The starting design is a nanobody modelled against an XRE family transcriptional regulator from Selenomonadaceae, or possibly one domain of that protein.

Target: MINVNKLKGKIVENGLSVADVAKAIGIGTASLYRKMNGKDETMYVKDAYAIGQLLHLTTEEMNAIFLPLISQI

Starting nanobody: QVQLQESGGGLVQPGGSLRLSCAASGSLDIILLMGWYRQTPGNQRELVATIIIFLGIRYADSLKGRFTISRENAENTVYLQMNSLKPEDTAIYYCKYVEVDDDNEKLTYWGQGTQVTVSS

Predicted starting complex, target first:
Amino acid sequence: MINVNKLKGKIVENGLSVADVAKAIGIGTASLYRKMNGKDETMYVKDAYAIGQLLHLTTEEMNAIFLPLISQI
Amino acid sequence: QVQLQESGGGLVQPGGSLRLSCAASGSLDIILLMGWYRQTPGNQRELVATIIIFLGIRYADSLKGRFTISRENAENTVYLQMNSLKPEDTAIYYCKYVEVDDDNEKLTYWGQGTQVTVSS
């Protein structure tokens, strides 16, 4: 499960809403909420990458938010 | 179909330096890992250095400070700068890429290897 609170904090810091992020990465707002909360949808590495690019996240911030996606490399 | 090609190996005197590069031919999706491993006859491939998406750079403990891994951000090319080379560094050096596709499936690629020989 990703760090949803830190992700939401970064979204707000960038002046965006979850809906804005969903639109920018090409998915539905409900789908992004389900991916963020781990309900019935998986946050894929491509989703995390797209979000990180949109929000200009550092490697450290990406790790802090999305660690479970990369823990088994 | 992706193929990896190493270059920059060769023969060098102790204390010398080499710079290895690895280029991917073909299209890759998202690269989770780019890195270097090395192998001597009769032994398993051992970690030298890797760059892992969202996590950063790792080195084998014994090589920290002598070897530096880097990448070009806009290209799928990884480099290994090897300084202060010792005879113990003689090995075949392999690059490794791990990608994730649109279905979140991991695919591993290895290069064919480049010989590094450090001799007096």
């Amino acid at each position: 499960m990703i760090n949803v609170n830190k992700l939401k904090g970064k979204i707000v810091e960038n002046g965006l809403s979850v809906a804005d992020v969903a639109k920018a990465i090409g998915i539905g707002t409900a789908s992004l909420y389900r991916k963020m909360n781990g309900k019935d949808e998986t946050m894929y590495v491509k989703d995390a990458y797209a979000i990180g690019q949109l929000l200009h996240l550092t490697t450290e911030e990406m790790n802090a938010i999305f660690l479970p996606l990369i823990s088994q490399i | 179909q992706v193929q990896l090609q190493e270059s920059g190996g060769g023969l060098v005197q102790p204390g010398g330096s080499l710079r290895l590069s690895c280029a991917a031919s073909g299209s890759l999706d998202i690269i989770l890992l780019m890195g270097w491993y090395r192998q001597t006859p009769g032994n398993q491939r051992e970690l030298v250095a890797t760059i892992i998406i969202f996590l950063g750079i790792r080195y084998a403990d014994s090589l920290k400070g002598r070897f530096t891994i880097s990448r070009e951000n806009a290209e799928n090319t990884v480099y290994l700068q090897m300084n202060s080379l010792k005879p113990e560094d003689t090995a075949i050096y392999y690059c490794k890429y791990v990608e994730v596709d649109d279905d979140n499936e991991k695919l591993t690629y290895w290069g064919q290897g480049t010989q590094v020989t450090v001799s007096s």

Numbering runs sequentially along each chain, with no antibody scheme applied. All three binder loops meet a largely helical surface. In CDR1, I30 lies against target V45, K46 and Y49, while L32 and L33 reach target I73. In CDR2, I53 meets target Y49, and F54 rests among target A48, M62, F66 and I70. CDR3 holds the region around target Y44 and V45.

The structures are model-generated and the binding effects are predicted from them, so nothing here is measured. Each variant is built on the current lead, the best design so far, and compared with it.

## Variant 1: N104W

Binder N104 leans on target Y44 and hydrogen-bonds to the backbone of target V45. What happens when N104W puts a large aromatic ring there?

Result: The predicted effect is negative. The variant cannot be placed reliably on the target. Tryptophan probably cannot reproduce the small amide's hydrogen bond in the space available.

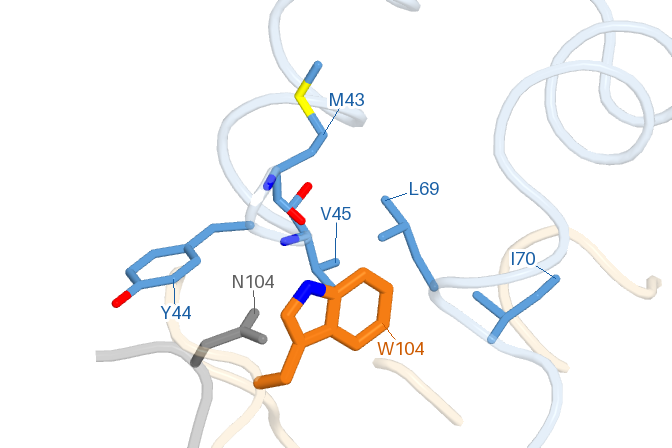
N104W overlaid on the earlier pose near target Y44 and V45, with the old side chain gray, the new one orange and target residues blue. Throughout, dashed lines are the polar contacts of just the one model drawn; the text counts only contacts that most of the models share.

## Variant 2: V100P

In CDR3, V100 makes a nonpolar contact with target V45. How does V100P compare?

Result: Negative is the prediction, and the binding pose is uncertain. Proline is also nonpolar, but it restricts the backbone and removes an amide hydrogen, which may distort the loop.

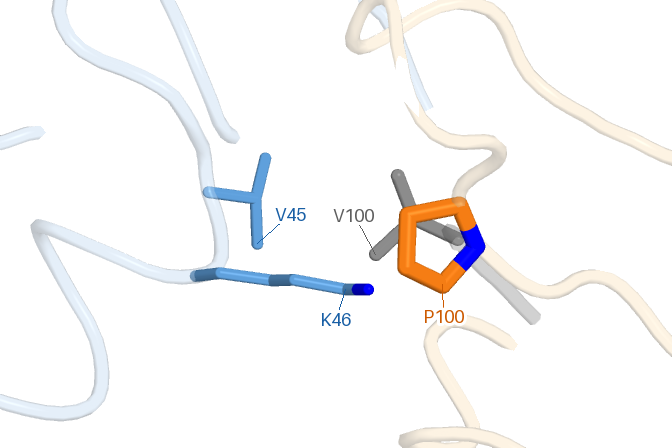
V100P beside target V45 and K46.

## Variant 3: I30G+N104G

Binder I30 touches target V45, K46 and Y49, and N104 holds target Y44 and V45. What does I30G+N104G do by removing both side chains?

Result: The pair has a negative predicted effect, with no dependable pose. Lost packing, a lost hydrogen bond and floppier loops could all contribute.

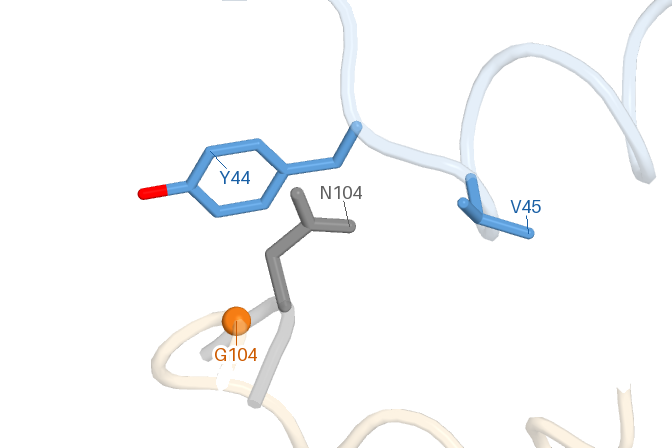
N104G laid onto the earlier pose, with target Y44 and V45.

## Variant 4: L55I+V100W

Binder L55 grazes target N63 and I70, while V100 rests on target V45. What follows from L55I+V100W, which moves one branch point and enlarges the other side chain?

Result: The predicted effect is negative, and the model settles on no clear arrangement. Tryptophan may crowd the CDR3 contact, though either replacement could be responsible.

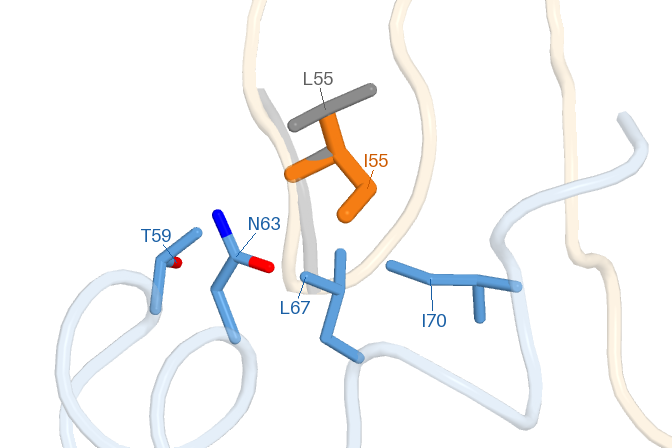
L55I laid onto the earlier pose, among target T59, N63, L67 and I70.

## Variant 5: I30L+K106Y

Binder I30 spans target V45, K46 and Y49, and K106 only brushes target Q72 and I73. How does I30L+K106Y fare?

Result: The predicted effect is positive, and this becomes the current lead. L30 keeps target K46 and Y49, while Y106 lies against target V45 and hydrogen-bonds to the backbone of target L69. Binder D29 and D102 also gain salt bridges to target K46. Tyrosine plausibly suits a nonpolar patch with an exposed backbone group, but the credit belongs to the pair.

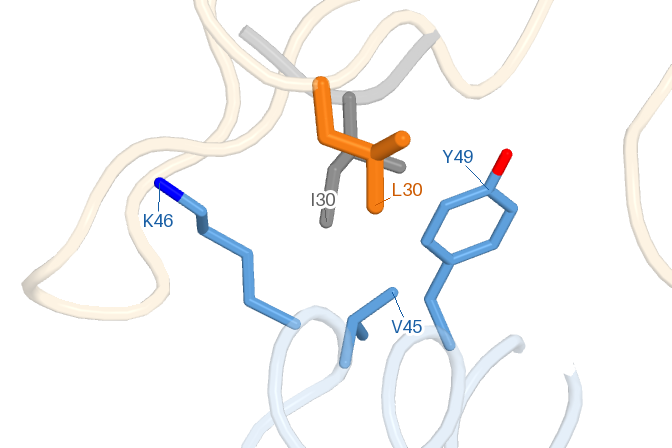
I30L with target V45, K46 and Y49.

## Variant 6: I52R+D103K

Binder I52 sits against target I73, and D103 skims target Y44. What comes of adding positive charge with I52R+D103K?

Result: A strongly negative effect is predicted, without a trustworthy pose. Arginine may suit the nonpolar surroundings poorly, and lysine may be repelled by nearby target K46.

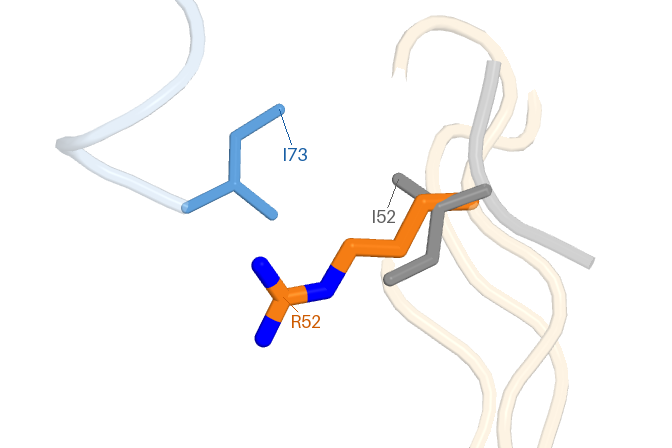
I52R next to target I73.

## Variant 7: D29K+Y106T

Binder D29 forms a salt bridge with target K46, and Y106 engages target V45 and the L69 backbone. What does D29K+Y106T change?

Result: The predicted effect is strongly negative, and the pose is unresolved. Lysine would face a like charge, and threonine is probably too short to do the tyrosine's work. Their shares cannot be separated.

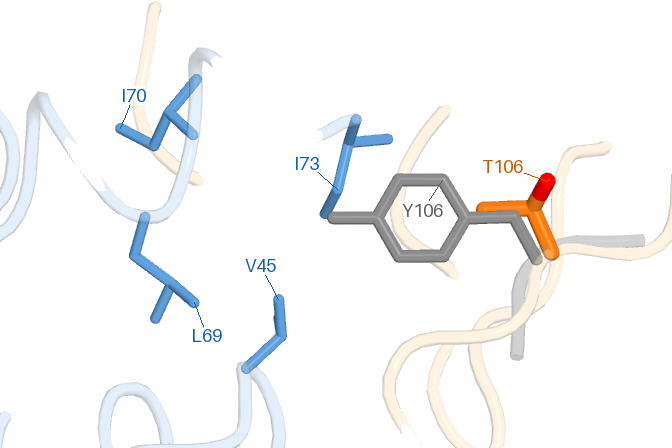
Y106T among target V45, L69, I70 and I73.

## Variant 8: I53L+F54W

Binder I53 touches target Y49. F54 now nestles among target V45, A48, Y49, M62, F66 and I70, its backbone hydrogen-bonded to target N63. What is the effect of I53L+F54W?

Result: It is predicted to be positive, so both replacements enter the current lead. Each keeps its predecessor's partners, while binder L55 gains target L67 and Y106 gains target I73. The larger ring may fill the hydrophobic pocket more fully, although L53 could also contribute.

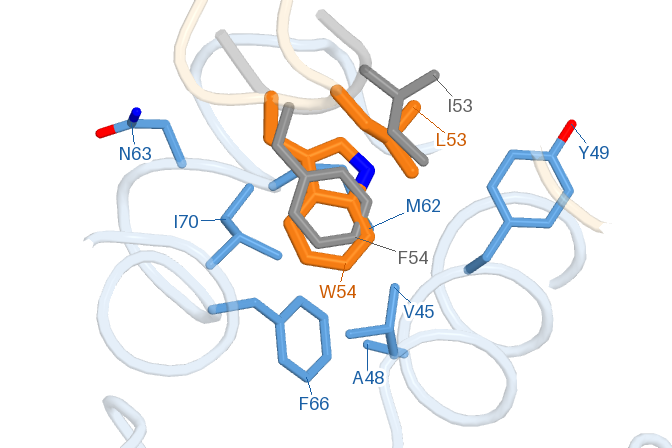
I53L+F54W with target V45, A48, Y49, M62, N63, F66 and I70.

## Variant 9: I52S

Binder I52 now makes only glancing contact with target I70 and I73. How does a small polar side chain, I52S, do here?

Result: The predicted effect is negative. S52 finds no lasting partner, and binder W54 trades packing against target Y49 for N63. Isoleucine may help support the loop that presents the tryptophan.

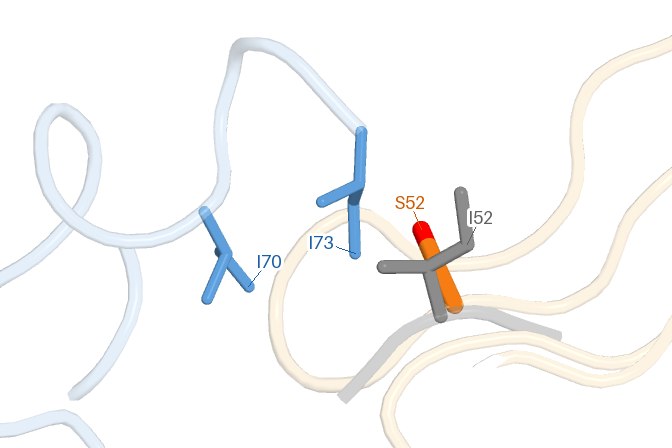
I52S near target I70 and I73.

## Variant 10: L53K

Binder L53 rests against target Y49. What does the charge introduced by L53K do?

Result: The predicted effect is neutral, and the current lead stays. K53 lightly touches target Y49 and I70. Binder W54 loses target A48 and F66, while L32 gains target V45. Position 53 may be exposed enough for the charge to remain in water.

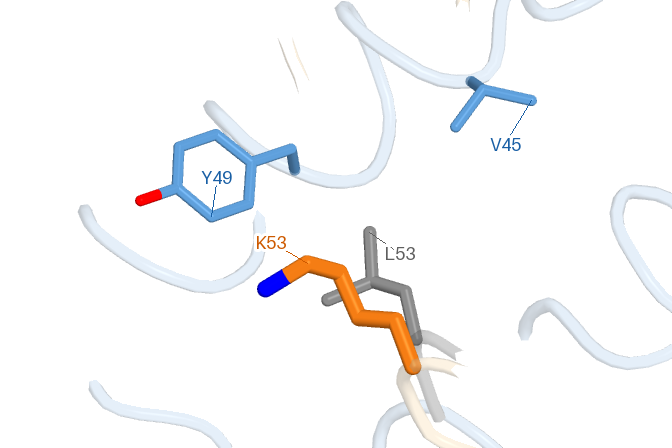
L53K beside target V45 and Y49.

## Variant 11: L32I+D102Y

Binder L32 covers target I70 and I73, and D102 has a salt bridge to target K46. Where does L32I+D102Y leave the design?

Result: Together they have a strongly negative predicted effect. I32 retains only target I73, and Y102 just grazes target K46, without the salt bridge. Reduced packing in CDR1 or extra bulk in CDR3 may be the cause.

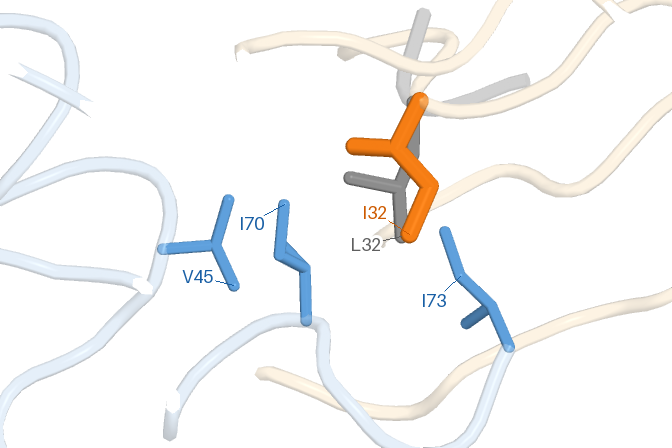
L32I with target V45, I70 and I73.

## Variant 12: I52D+W54F

Binder I52 brushes target I70 and I73, and W54 occupies the pocket by target M62 and F66. What happens with I52D+W54F?

Result: The prediction is strongly negative, and no reliable complex emerges. A carboxylate beside nonpolar residues is probably costly, and the smaller ring may add to that cost.

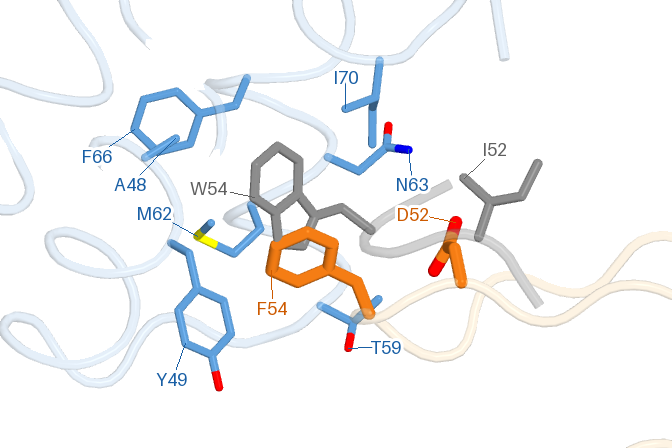
I52D+W54F laid onto the earlier pose, near target Y49, M62, F66 and I70.

## Variant 13: D101Y

Binder D101 has only marginal contact with target K46. How much does D101Y matter, and in which direction?

Result: The predicted effect is negative and large. Y101 gains a backbone hydrogen bond to target K46, and binder V100 and D103 pick up contacts. However, the D102 salt bridge, the L30 contact with target K46 and the N104 hydrogen bond to target V45 all disappear. CDR3 seems to rearrange at the expense of more valuable interactions.

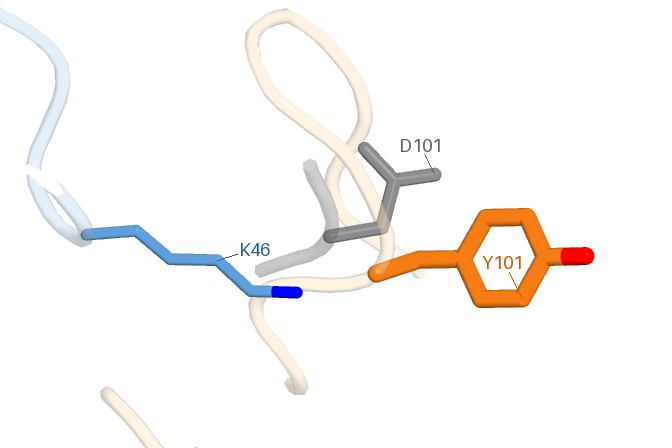
D101Y beside target K46.

## Variant 14: L55F

Binder L55 lies against target L67 and I70. What does an aromatic side chain, L55F, bring?

Result: Its predicted effect is negative. Yet F55 touches target M62, N63, F66, L67 and I70, with a backbone hydrogen bond to N63, so the contacts alone do not explain the outcome. It may compete with binder W54 for the same surface.

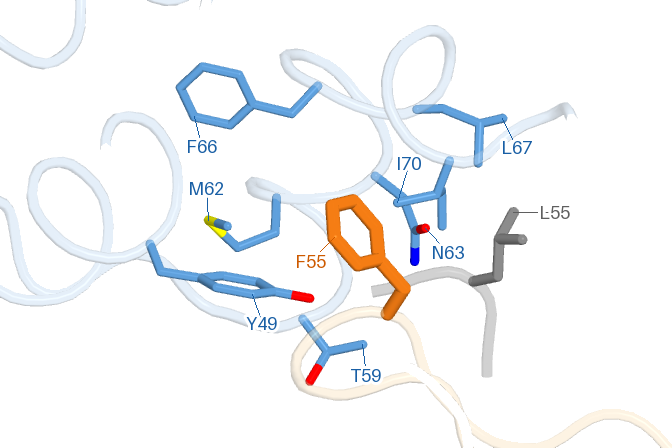
L55F among target M62, N63, F66, L67 and I70.

## Variant 15: I52E+W54F

Binder I52 skims target I70 and I73, and W54 reaches across the pocket from target Y49 to I70. How does I52E+W54F, with its longer acid, turn out?

Result: The predicted effect is negative. E52 has no consistent partner, F54 keeps only target V45, M62 and I70, and binder L55 loses target L67. Both replacements may loosen the hold of CDR2.

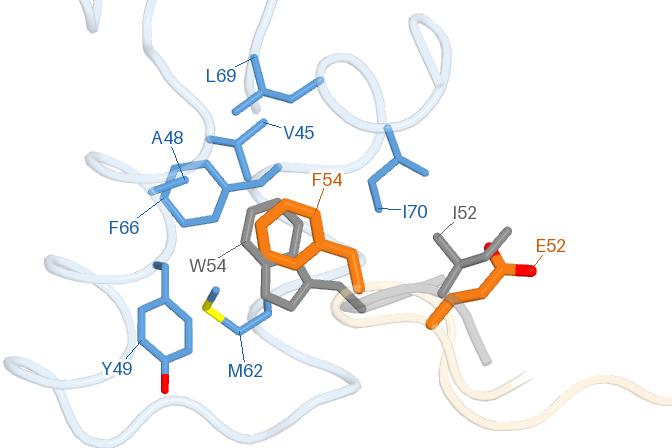
I52E+W54F near target V45, M62, F66 and I70.

## Variant 16: L55G

Binder L55 still rests on target L67 and I70. What if L55G removes the side chain altogether?

Result: The effect is predicted to be positive, making this the current lead. G55 hardly touches target T59, but binder W54 gains a backbone hydrogen bond to it, I52 settles against target I70, and L32 reaches target V45. This apparently outweighs losing the D29 salt bridge, L30's contact with target Y49 and W54's with target V45. Glycine may let CDR2 seat itself in a way that larger residues prevent.

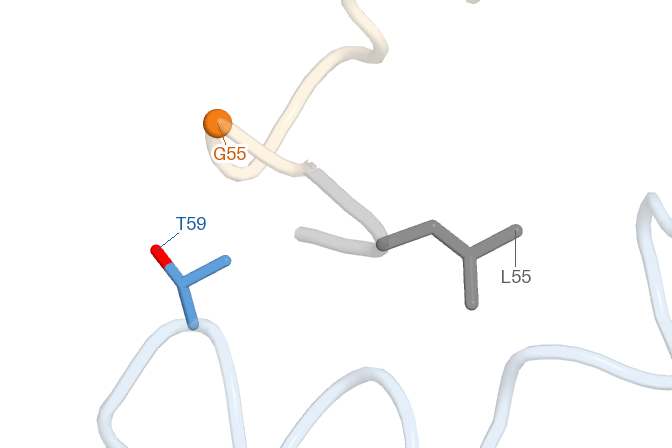
L55G near target T59, with the old binder laid onto the new pose.

## Variant 17: L30I+W54F

Binder L30 touches target K46. W54 lies against target M62, F66 and I70 and hydrogen-bonds to target T59 and N63. What does restoring the starting residues, L30I+W54F, do now?

Result: A strongly negative effect is predicted. I30 touches target K46 and Y49, and F54 stays in the pocket with a backbone bond to target N63. However, the bond to target T59 is gone, and binder Y106 loses target V45. Phenylalanine's lack of a ring NH may matter, but neither replacement is tested alone.

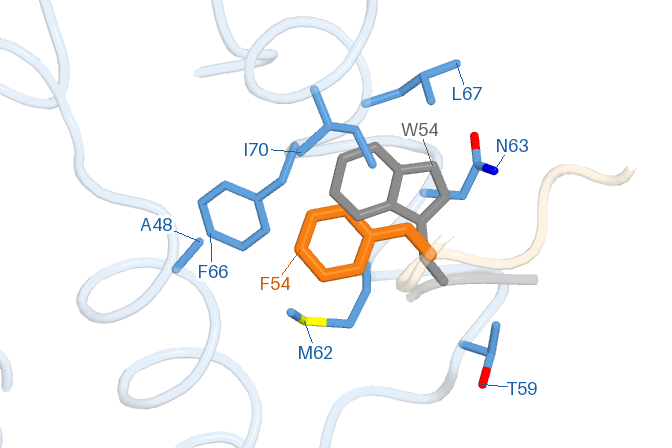
W54F near target T59, M62, N63, F66 and I70, with the old binder laid onto the new pose.

## Variant 18: D102E+Y106W

Binder D102 now meets target K46 through a backbone hydrogen bond, and Y106 lies against target V45 and I73. What does enlarging both with D102E+Y106W do?

Result: The predicted effect is about nil, so neither is kept. E102 adds a salt bridge to target K46, W106 exchanges target V45 for I70, and binder V98 reaches target I73. Gains and losses may cancel, or the salt bridge may be worth little.

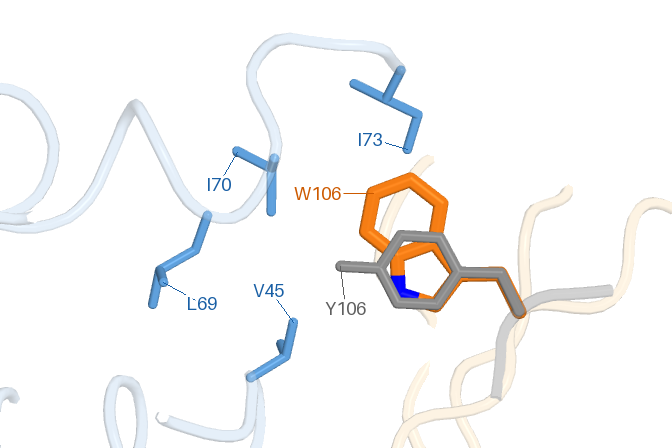
Y106W among target V45, L69, I70 and I73.

## Variant 19: D102S

Binder D102 has its backbone hydrogen bond to target K46. How does the smaller, uncharged D102S compare?

Result: The predicted effect is positive, and the replacement is kept. S102 only brushes target Y44 and K46, but binder L30 gains packing against target V45, W54 against target T59, and V98 against target I73. A small neutral residue may let the surrounding interface close more snugly.

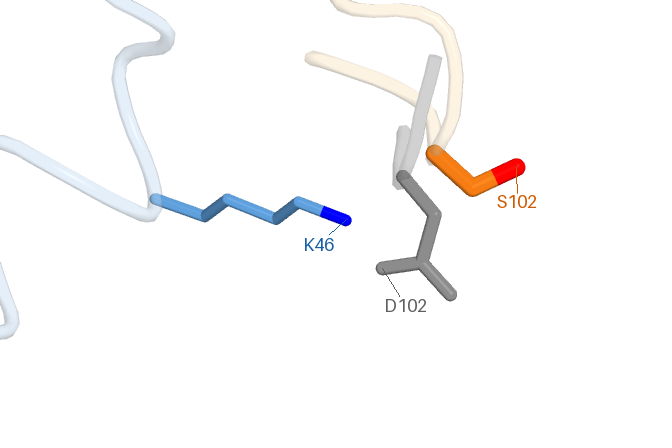
D102S next to target K46.

## What this target wants

The best design overall is variant 19, which carries I30L+I53L+F54W+L55G+D102S+K106Y. It is predicted to be far better than the start, with a confidently modelled interface.

Final nanobody: QVQLQESGGGLVQPGGSLRLSCAASGSLDLILLMGWYRQTPGNQRELVATIILWGGIRYADSLKGRFTISRENAENTVYLQMNSLKPEDTAIYYCKYVEVDSDNEYLTYWGQGTQVTVSS

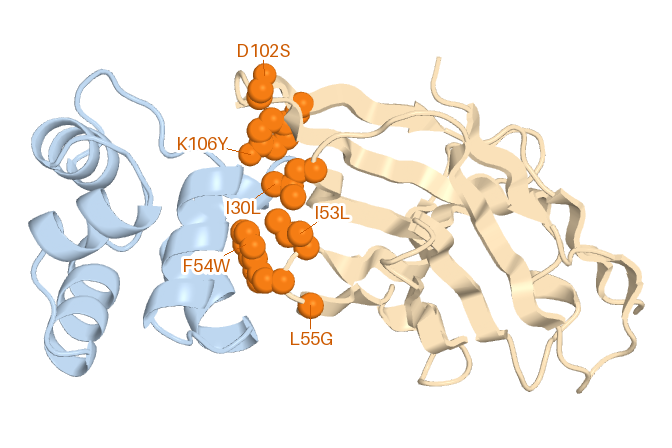
The whole final complex, with the target pale blue, the binder pale orange and side chains that differ from the start as orange spheres.

The predictions favor a mainly hydrophobic interface secured by a few hydrogen bonds. At its center, binder position 54 suits a large aromatic, apparently tryptophan, that lies against target M62, F66 and I70 and bonds to target T59 and N63. Beside it, they favor isoleucine at 52 and glycine at 55, while 53 accepts leucine or lysine.

Aliphatic side chains at binder positions 30, 32, 33, 98 and 100 cover target V45, K46, I70 and I73. Asparagine at 104 and tyrosine at 106 combine packing with hydrogen bonds to the target backbone, at V45 and L69 respectively. Serine is favored at 102, and the final interface does without a salt bridge to target K46.

The predictions argue against polar or charged residues at binder position 52, proline at 100, and aromatic bulk at 55, 101 or 104. Added positive charge near target K46 also looks unfavorable, though it appears only in paired replacements. Throughout, a residue's own contacts are an incomplete guide, because a smaller side chain can let its neighbors fit better.